# A nanobody against a UPF0033 domain-containing protein

The target is a small UPF0033 domain-containing protein. The site spans a strand near its N-terminus, the following loop and an adjacent helix. All structures and binding outcomes here are computed predictions, with no assay behind them.

Target: MTKYSLDVTGEICPYPLMLTKQKMGTLTTGDQLVVMVDYAKSVEDIPRWAKEEGHSVVAISEVGGTQWEIVLEKV

Starting nanobody: QVQLVESGGGLVQAGGSLRLSCAASGRSFSRLLMGWFRQAPGKERESVAAINKNGDSTHYADSVKGRFTISRDNSKNTVYLQMNSLKPEDTAVYYCAADYGVSLSDLGNFLYWGQGTQVTVSS

Structure prediction before any mutation:
Amino acid sequence: MTKYSLDVTGEICPYPLMLTKQKMGTLTTGDQLVVMVDYAKSVEDIPRWAKEEGHSVVAISEVGGTQWEIVLEKV
Amino acid sequence: QVQLVESGGGLVQAGGSLRLSCAASGRSFSRLLMGWFRQAPGKERESVAAINKNGDSTHYADSVKGRFTISRDNSKNTVYLQMNSLKPEDTAVYYCAADYGVSLSDLGNFLYWGQGTQVTVSS
Repeated sequence: MTKYSLDVTGEICPYPLMLTKQKMGTLTTGDQLVVMVDYAKSVEDIPRWAKEEGHSVVAISEVGGTQWEIVLEKV
Repeated sequence: QVQLVESGGGLVQAGGSLRLSCAASGRSFSRLLMGWFRQAPGKERESVAAINKNGDSTHYADSVKGRFTISRDNSKNTVYLQMNSLKPEDTAVYYCAADYGVSLSDLGNFLYWGQGTQVTVSS
């Protein structure tokens, strides 16, 4: 189990979700990905996509008022 | 979305120096963590050096510390590896890699890779 990061702050549709899909595709079961976003729609879109794919949404945290961290686990 | 092209490889005598360059094209170079990796025949690919997007933090493999220096020029979309005091065991194909990660401690999984450039160090 390894924890990776993906900083997509400054990105808007479609890139935050697109890059999350790309990075999750490179991971092995049990790995975690910390996705850093500052586009509010991503906080809805990324967890929804992850759940649809059967992955776990471990945490969603607000950071600094304008950013969020979304922790996903590859299942 | 990002293409990486390495250059500067070649044949050099032990004790010599080479400077590798990696030209990036595509979007968002200034947002990318960059790294150099190498793979010798019969061995697994290993990390050599990495540099964060701002260039203010670097990481080096123990085997190259003090001899190799990674740097970047965001105005030219280029990352460099200055290799000094080269040894025959540095012989490998060197790859440039890029990722949207923030930590230099998790270098095991990069999104973008170059084709590689051969470095051969003769004794």

Numbering runs sequentially along each chain, without antibody-specific conventions. The nanobody's CDR1 faces target loop residue E11, and K53 in CDR2 pairs with target D7. CDR3 runs beside the target strand from Y4 to D7 and reaches L19, Q22, K23 and T26 on the helix. Substitutions are always in the nanobody, and each variant is compared with the baseline, the best design so far.

## The charged contacts

R31S+D99N replaces two salt-bridging residues: R31 pairs with target E11, and D99 with target K23. Predicted recognition of the target is far poorer. The variant has no reliable pose, plausibly because neutral side chains cannot sustain these pairings, though their shares cannot be separated.

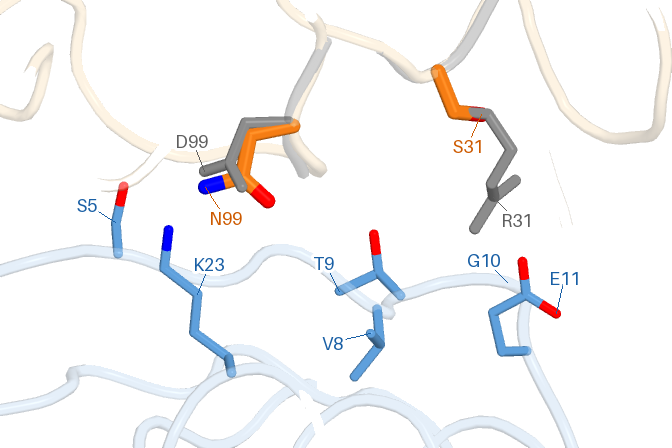
R31S+D99N laid onto the earlier pose near target E11 and K23, with old side chains gray, new ones orange and target residues blue. Dashes in these pictures mark polar contacts in a single prediction; only those that persist from model to model count as bonds in the text.

R27F changes an arginine that forms a salt bridge with target E11 and rests against Y15. In a word, the prediction is worse. No convincing pose emerges, perhaps because phenylalanine offers the glutamate neither a charge nor a hydrogen bond.

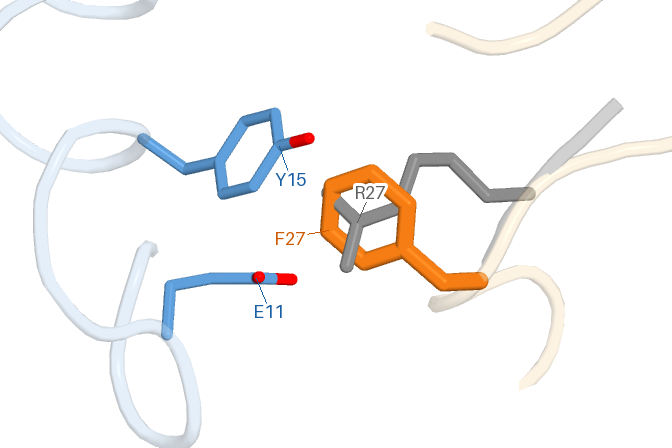
R27F beside target E11 and Y15.

## The strand and the helix face

R31K+Y100F alters the arginine paired with target E11 and a tyrosine that lies against target L6 and L19 while bonding backbone to backbone with D7. The modelled complex holds about as before, and the baseline stays. K31 hydrogen bonds to the target's T9 backbone instead, and F100 keeps the tyrosine's contacts, so the hydroxyl looks dispensable.

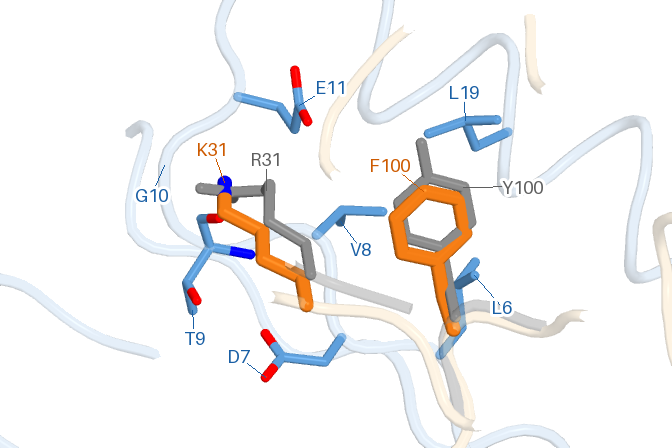
R31K+Y100F with target L6 through E11 and L19.

Y100F+V102P+F110G combines that ring change with two others. V102 makes a backbone hydrogen bond to target S5 and touches D7 and M36, while F110 only grazes K23. The bottom line is much poorer predicted binding. The pose becomes uncertain. Since F100 was tolerated above, I suspect the proline, which lacks a backbone NH, or the flexible glycine.

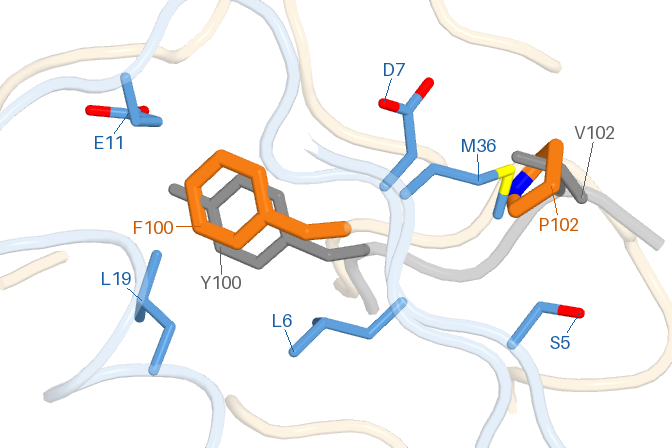
Y100F and V102P near target S5, L6, D7, L19 and M36.

D106E+L111M modifies an aspartate resting on target Y4 and a leucine against target Q22 and K23. Here predicted binding gets better, and the variant becomes the baseline. E106 keeps Y4 and hydrogen bonds to S5, including its backbone. M111 extends to L6, and the nanobody's Y112 gains a hydrogen bond to Q22. Both new side chains are longer, so added reach is a reasonable explanation, although either could be responsible.

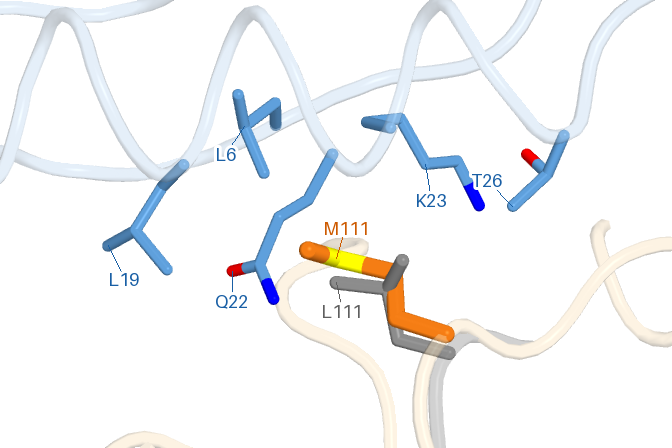
L111M among target L6, L19, Q22, K23 and T26.

N109G+M111I changes that methionine, which touches target L6, Q22 and K23, and an asparagine that contacts Y4 and hydrogen bonds to K23 and T26. Recognition is predicted to be poorer. G109 retains backbone bonds to K23 and T26 but loses the asparagine's packing. I111 no longer reaches L6, and the bond from Y112 to Q22 disappears. The shorter, branched isoleucine may fit less well, but it is not tested alone.

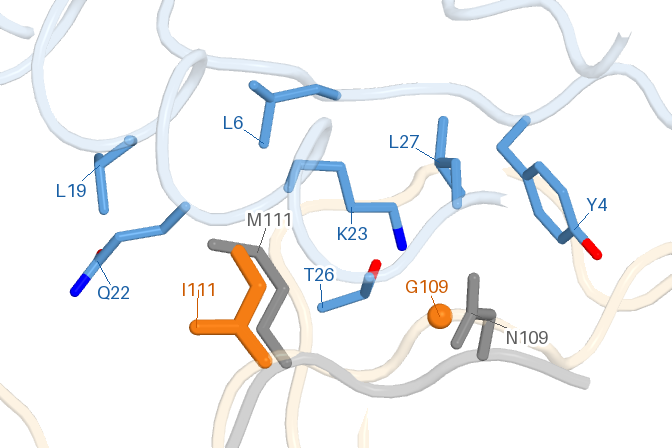
N109G+M111I near target Y4, L6, Q22, K23 and T26.

## The margins of the site

S28T adds a methyl group to a CDR1 serine that hydrogen bonds to target E11. I would call the prediction neutral, and the baseline is unchanged. T28 merely brushes E11, suggesting that the serine's bond contributes little.

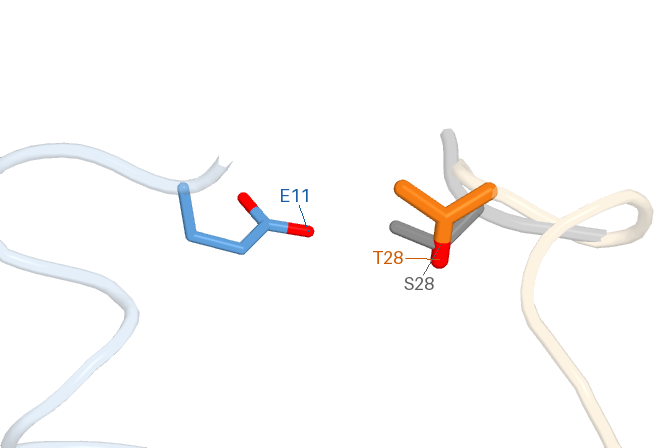
S28T next to target E11.

G101A+S103N+L104V involves CDR3 residues with little direct contact: G101 and S103 skim target S5, and L104 has no lasting partner. With these substitutions the modelled complex strengthens, and all are carried forward. A101 still only skims S5, and N103 and V104 make no persistent contact. Elsewhere, R31 and V102 gain packing on target G10 and S5 respectively, while E106 loses Y4. These contacts do not clearly explain the gain; a better-shaped loop is one possibility.

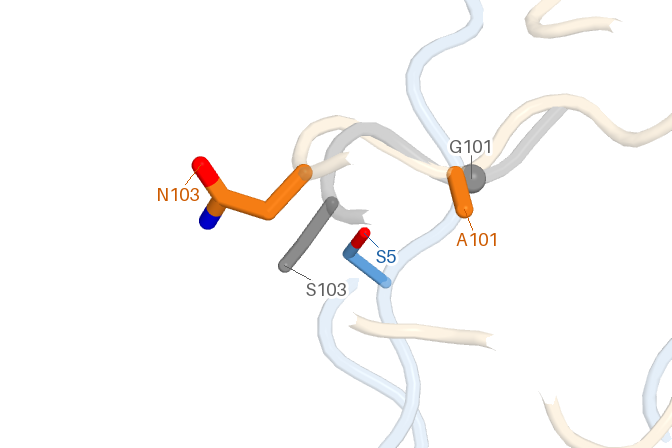
G101A and S103N beside target S5.

## The hydrophobic patch and its flanks

Y100L+N109G replaces the tyrosine against target L6, D7 and L19, and the asparagine contacting Y4, K23 and T26. The upshot is improved predicted binding and a new baseline. L100 keeps L6, L19 and the backbone bond to D7, G109 bonds through its backbone to K23 and T26, and E106 regains Y4. An aliphatic side chain may suit the target's leucines. Because N109G appears in both a gain and a loss, its effect may depend on its partners, and the earlier loss points more toward M111I.

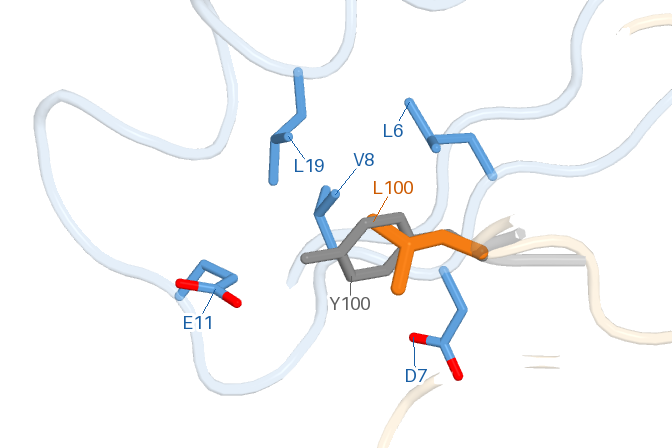
Y100L with target L6, D7, V8, E11 and L19.

R31A+E106Y acts on both ends of the strand. R31 now bonds to the target backbone at D7 and T9 and pairs with E11, while E106 lies on Y4 and S5 and hydrogen bonds to S5. Predicted binding gets much worse. No dependable pose remains. Alanine cannot make the arginine's polar contacts, and tyrosine may be too bulky to stand in for glutamate.

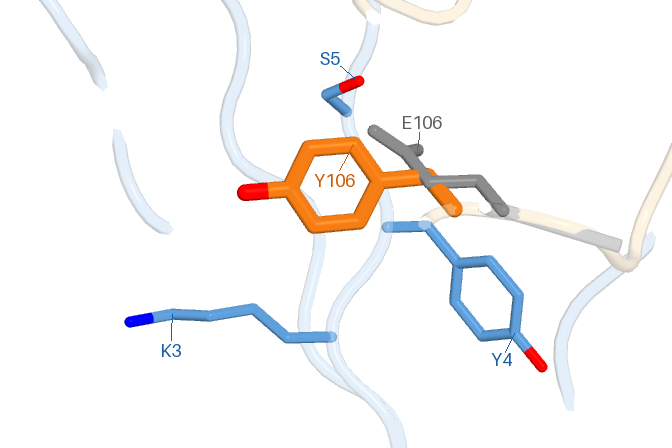
E106Y beside target K3, Y4 and S5.

Y112W enlarges a ring that rests on target Q22. This variant is predicted to recognize the target better and becomes the baseline. W112 covers L19 as well as Q22, and neighbouring M111 gains packing on L19 and a backbone bond to Q22. The broader indole probably buries more of the helix face, and as a lone substitution it can take the credit.

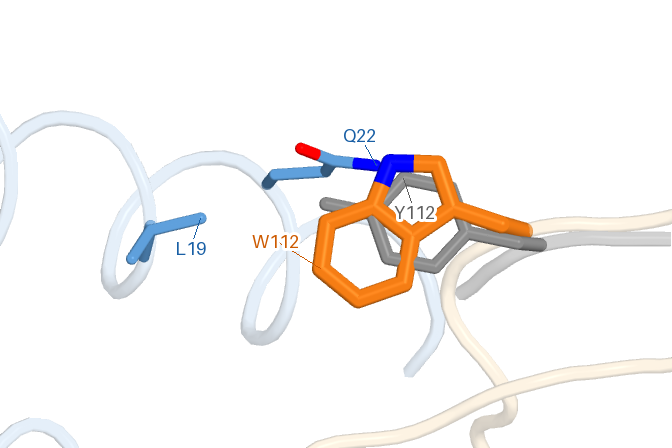
Y112W against target L19 and Q22.

## The acidic loop and the strand edge

R27W+D99L changes R27, by now only lightly touching target E11 and Y15, and D99, still paired with target K23. The prediction, in short, is far worse. There is no trustworthy pose. Leucine would leave K23 without its counter-charge, which fits the result with D99N, but the tryptophan could also contribute.

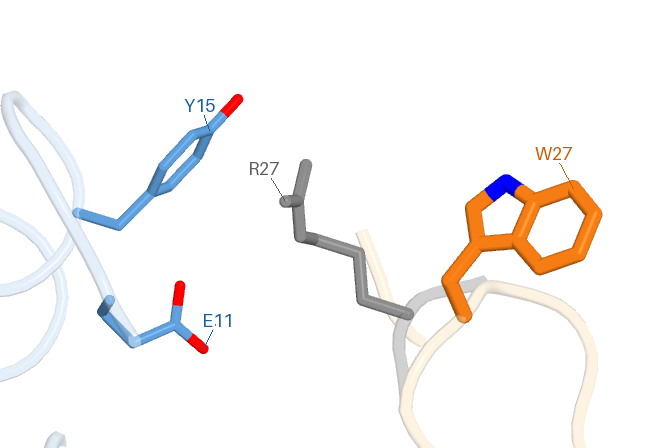
R27W laid onto the earlier pose near target E11 and Y15.

R27Y changes only that loosely engaged arginine near target E11 and Y15. The predicted complex stays about as strong, and the substitution is not kept. Y27 lies against E11 and hydrogen bonds to it, while R31 regains a salt bridge there. The hydroxyl may be why tyrosine is tolerated where phenylalanine was not, though the baselines differ.

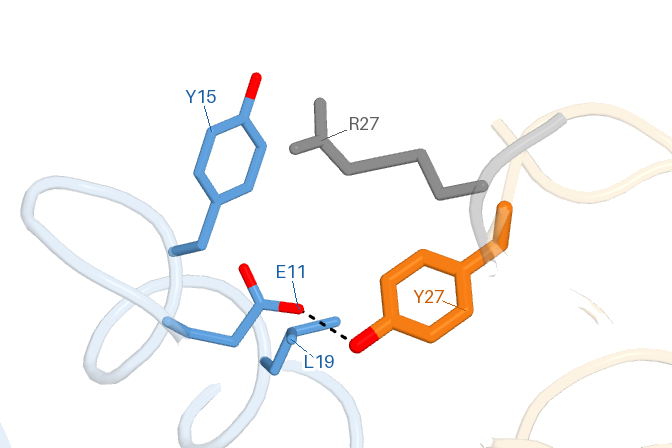
R27Y with target E11, Y15 and L19.

R27Q+R31Y+E106W replaces the same arginine along with R31, currently paired with target D7 and bonded to the T9 backbone, and E106, which engages Y4 and S5. The net result is far poorer predicted binding. The variant finds no consistent placement. Aromatic rings probably substitute badly for the polar contacts at 31 and 106, though no single change is isolated.

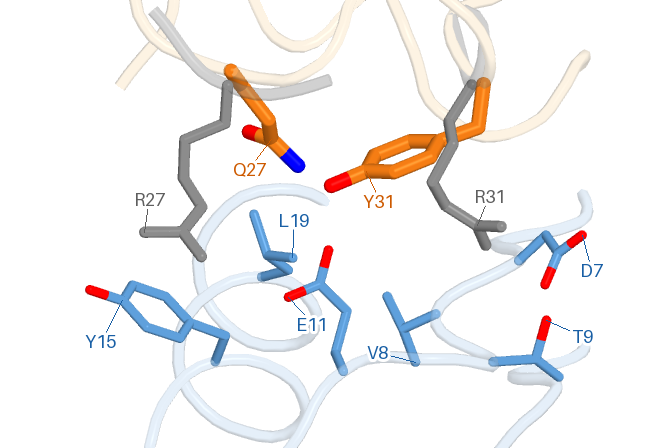
R27Q and R31Y laid onto the earlier pose near target D7, T9, E11 and Y15.

R31D+E106F reverses the charge facing target D7 and puts a ring in place of the glutamate bonded to S5. As for predicted binding, it falls sharply. Neither new residue holds a target contact, and V102 loses its packing on S5, although the nanobody's L107 picks up Y4. Aspartate would be expected to repel D7 and E11, and phenylalanine's side chain cannot hydrogen bond to S5.

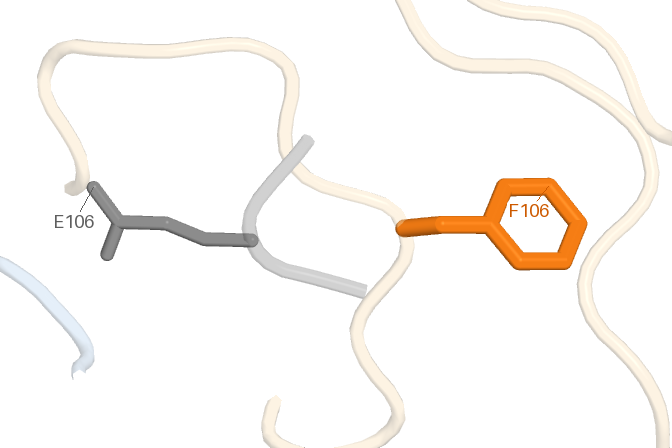
E106F with the old binder laid onto the new pose and no target residue near enough to draw.

V102P alters the valine that touches target S5 and M36 and makes a backbone hydrogen bond to S5. Predicted recognition is much poorer. P102 keeps the packing but loses the hydrogen bond; K53 also loses its salt bridge to target D7, and G109 its bond to T26. Proline's missing NH and rigid backbone likely disturb CDR3's fit along the strand, which could also account for the earlier proline variant.

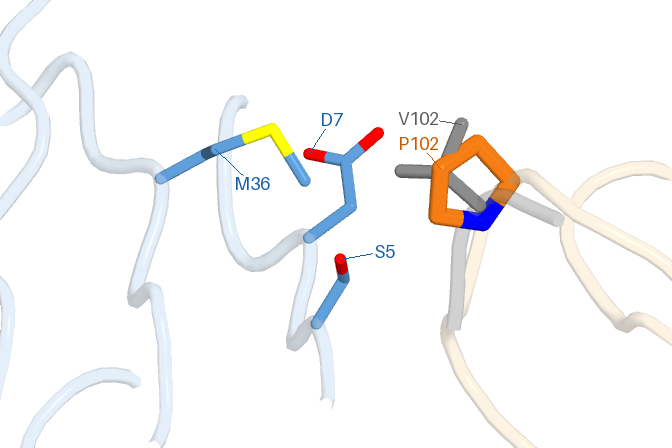
V102P beside target S5, D7 and M36.

## What this target wants

The best design carries Y100L+G101A+S103N+L104V+D106E+N109G+L111M+Y112W. It is predicted to bind far better than the start, with a confidently modelled interface.

Final nanobody: QVQLVESGGGLVQAGGSLRLSCAASGRSFSRLLMGWFRQAPGKERESVAAINKNGDSTHYADSVKGRFTISRDNSKNTVYLQMNSLKPEDTAVYYCAADLAVNVSELGGFMWWGQGTQVTVSS

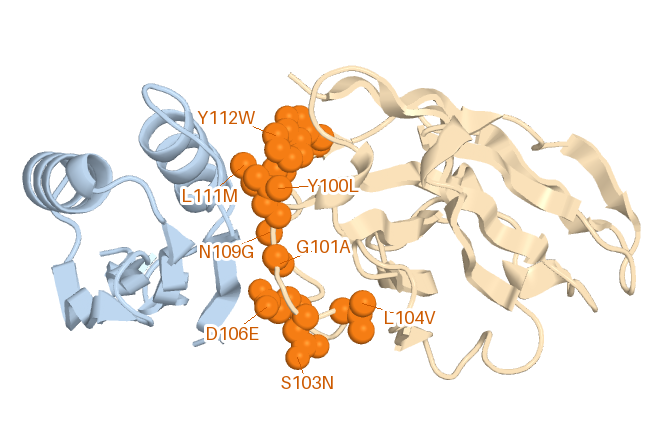
The final complex, with the target pale blue, the nanobody pale orange and side chains that differ from the start as orange spheres.

The predictions favor a CDR3 held along the target strand by backbone hydrogen bonds, from position 100 to D7 and from 102 to S5, with a glutamate at 106 also bonding to S5. They favor hydrophobic cover over target L6, L19 and Q22: leucine at 100, a long flexible methionine at 111 and tryptophan at 112. At 109, glycine's backbone appears sufficient to engage K23 and T26.

Around this core, the favored designs keep complementary charges, with R31 and K53 facing the target's acidic strand and loop, and D99 facing K23. Position 28 accepts threonine, and 27 can accept tyrosine. The clearest thing to avoid is proline at 102. The predictions also disfavor phenylalanine at 27 and, on evidence from combined substitutions only, losing the positive charge at 31 or the negative charge at 99, isoleucine at 111, and aromatic side chains at 106.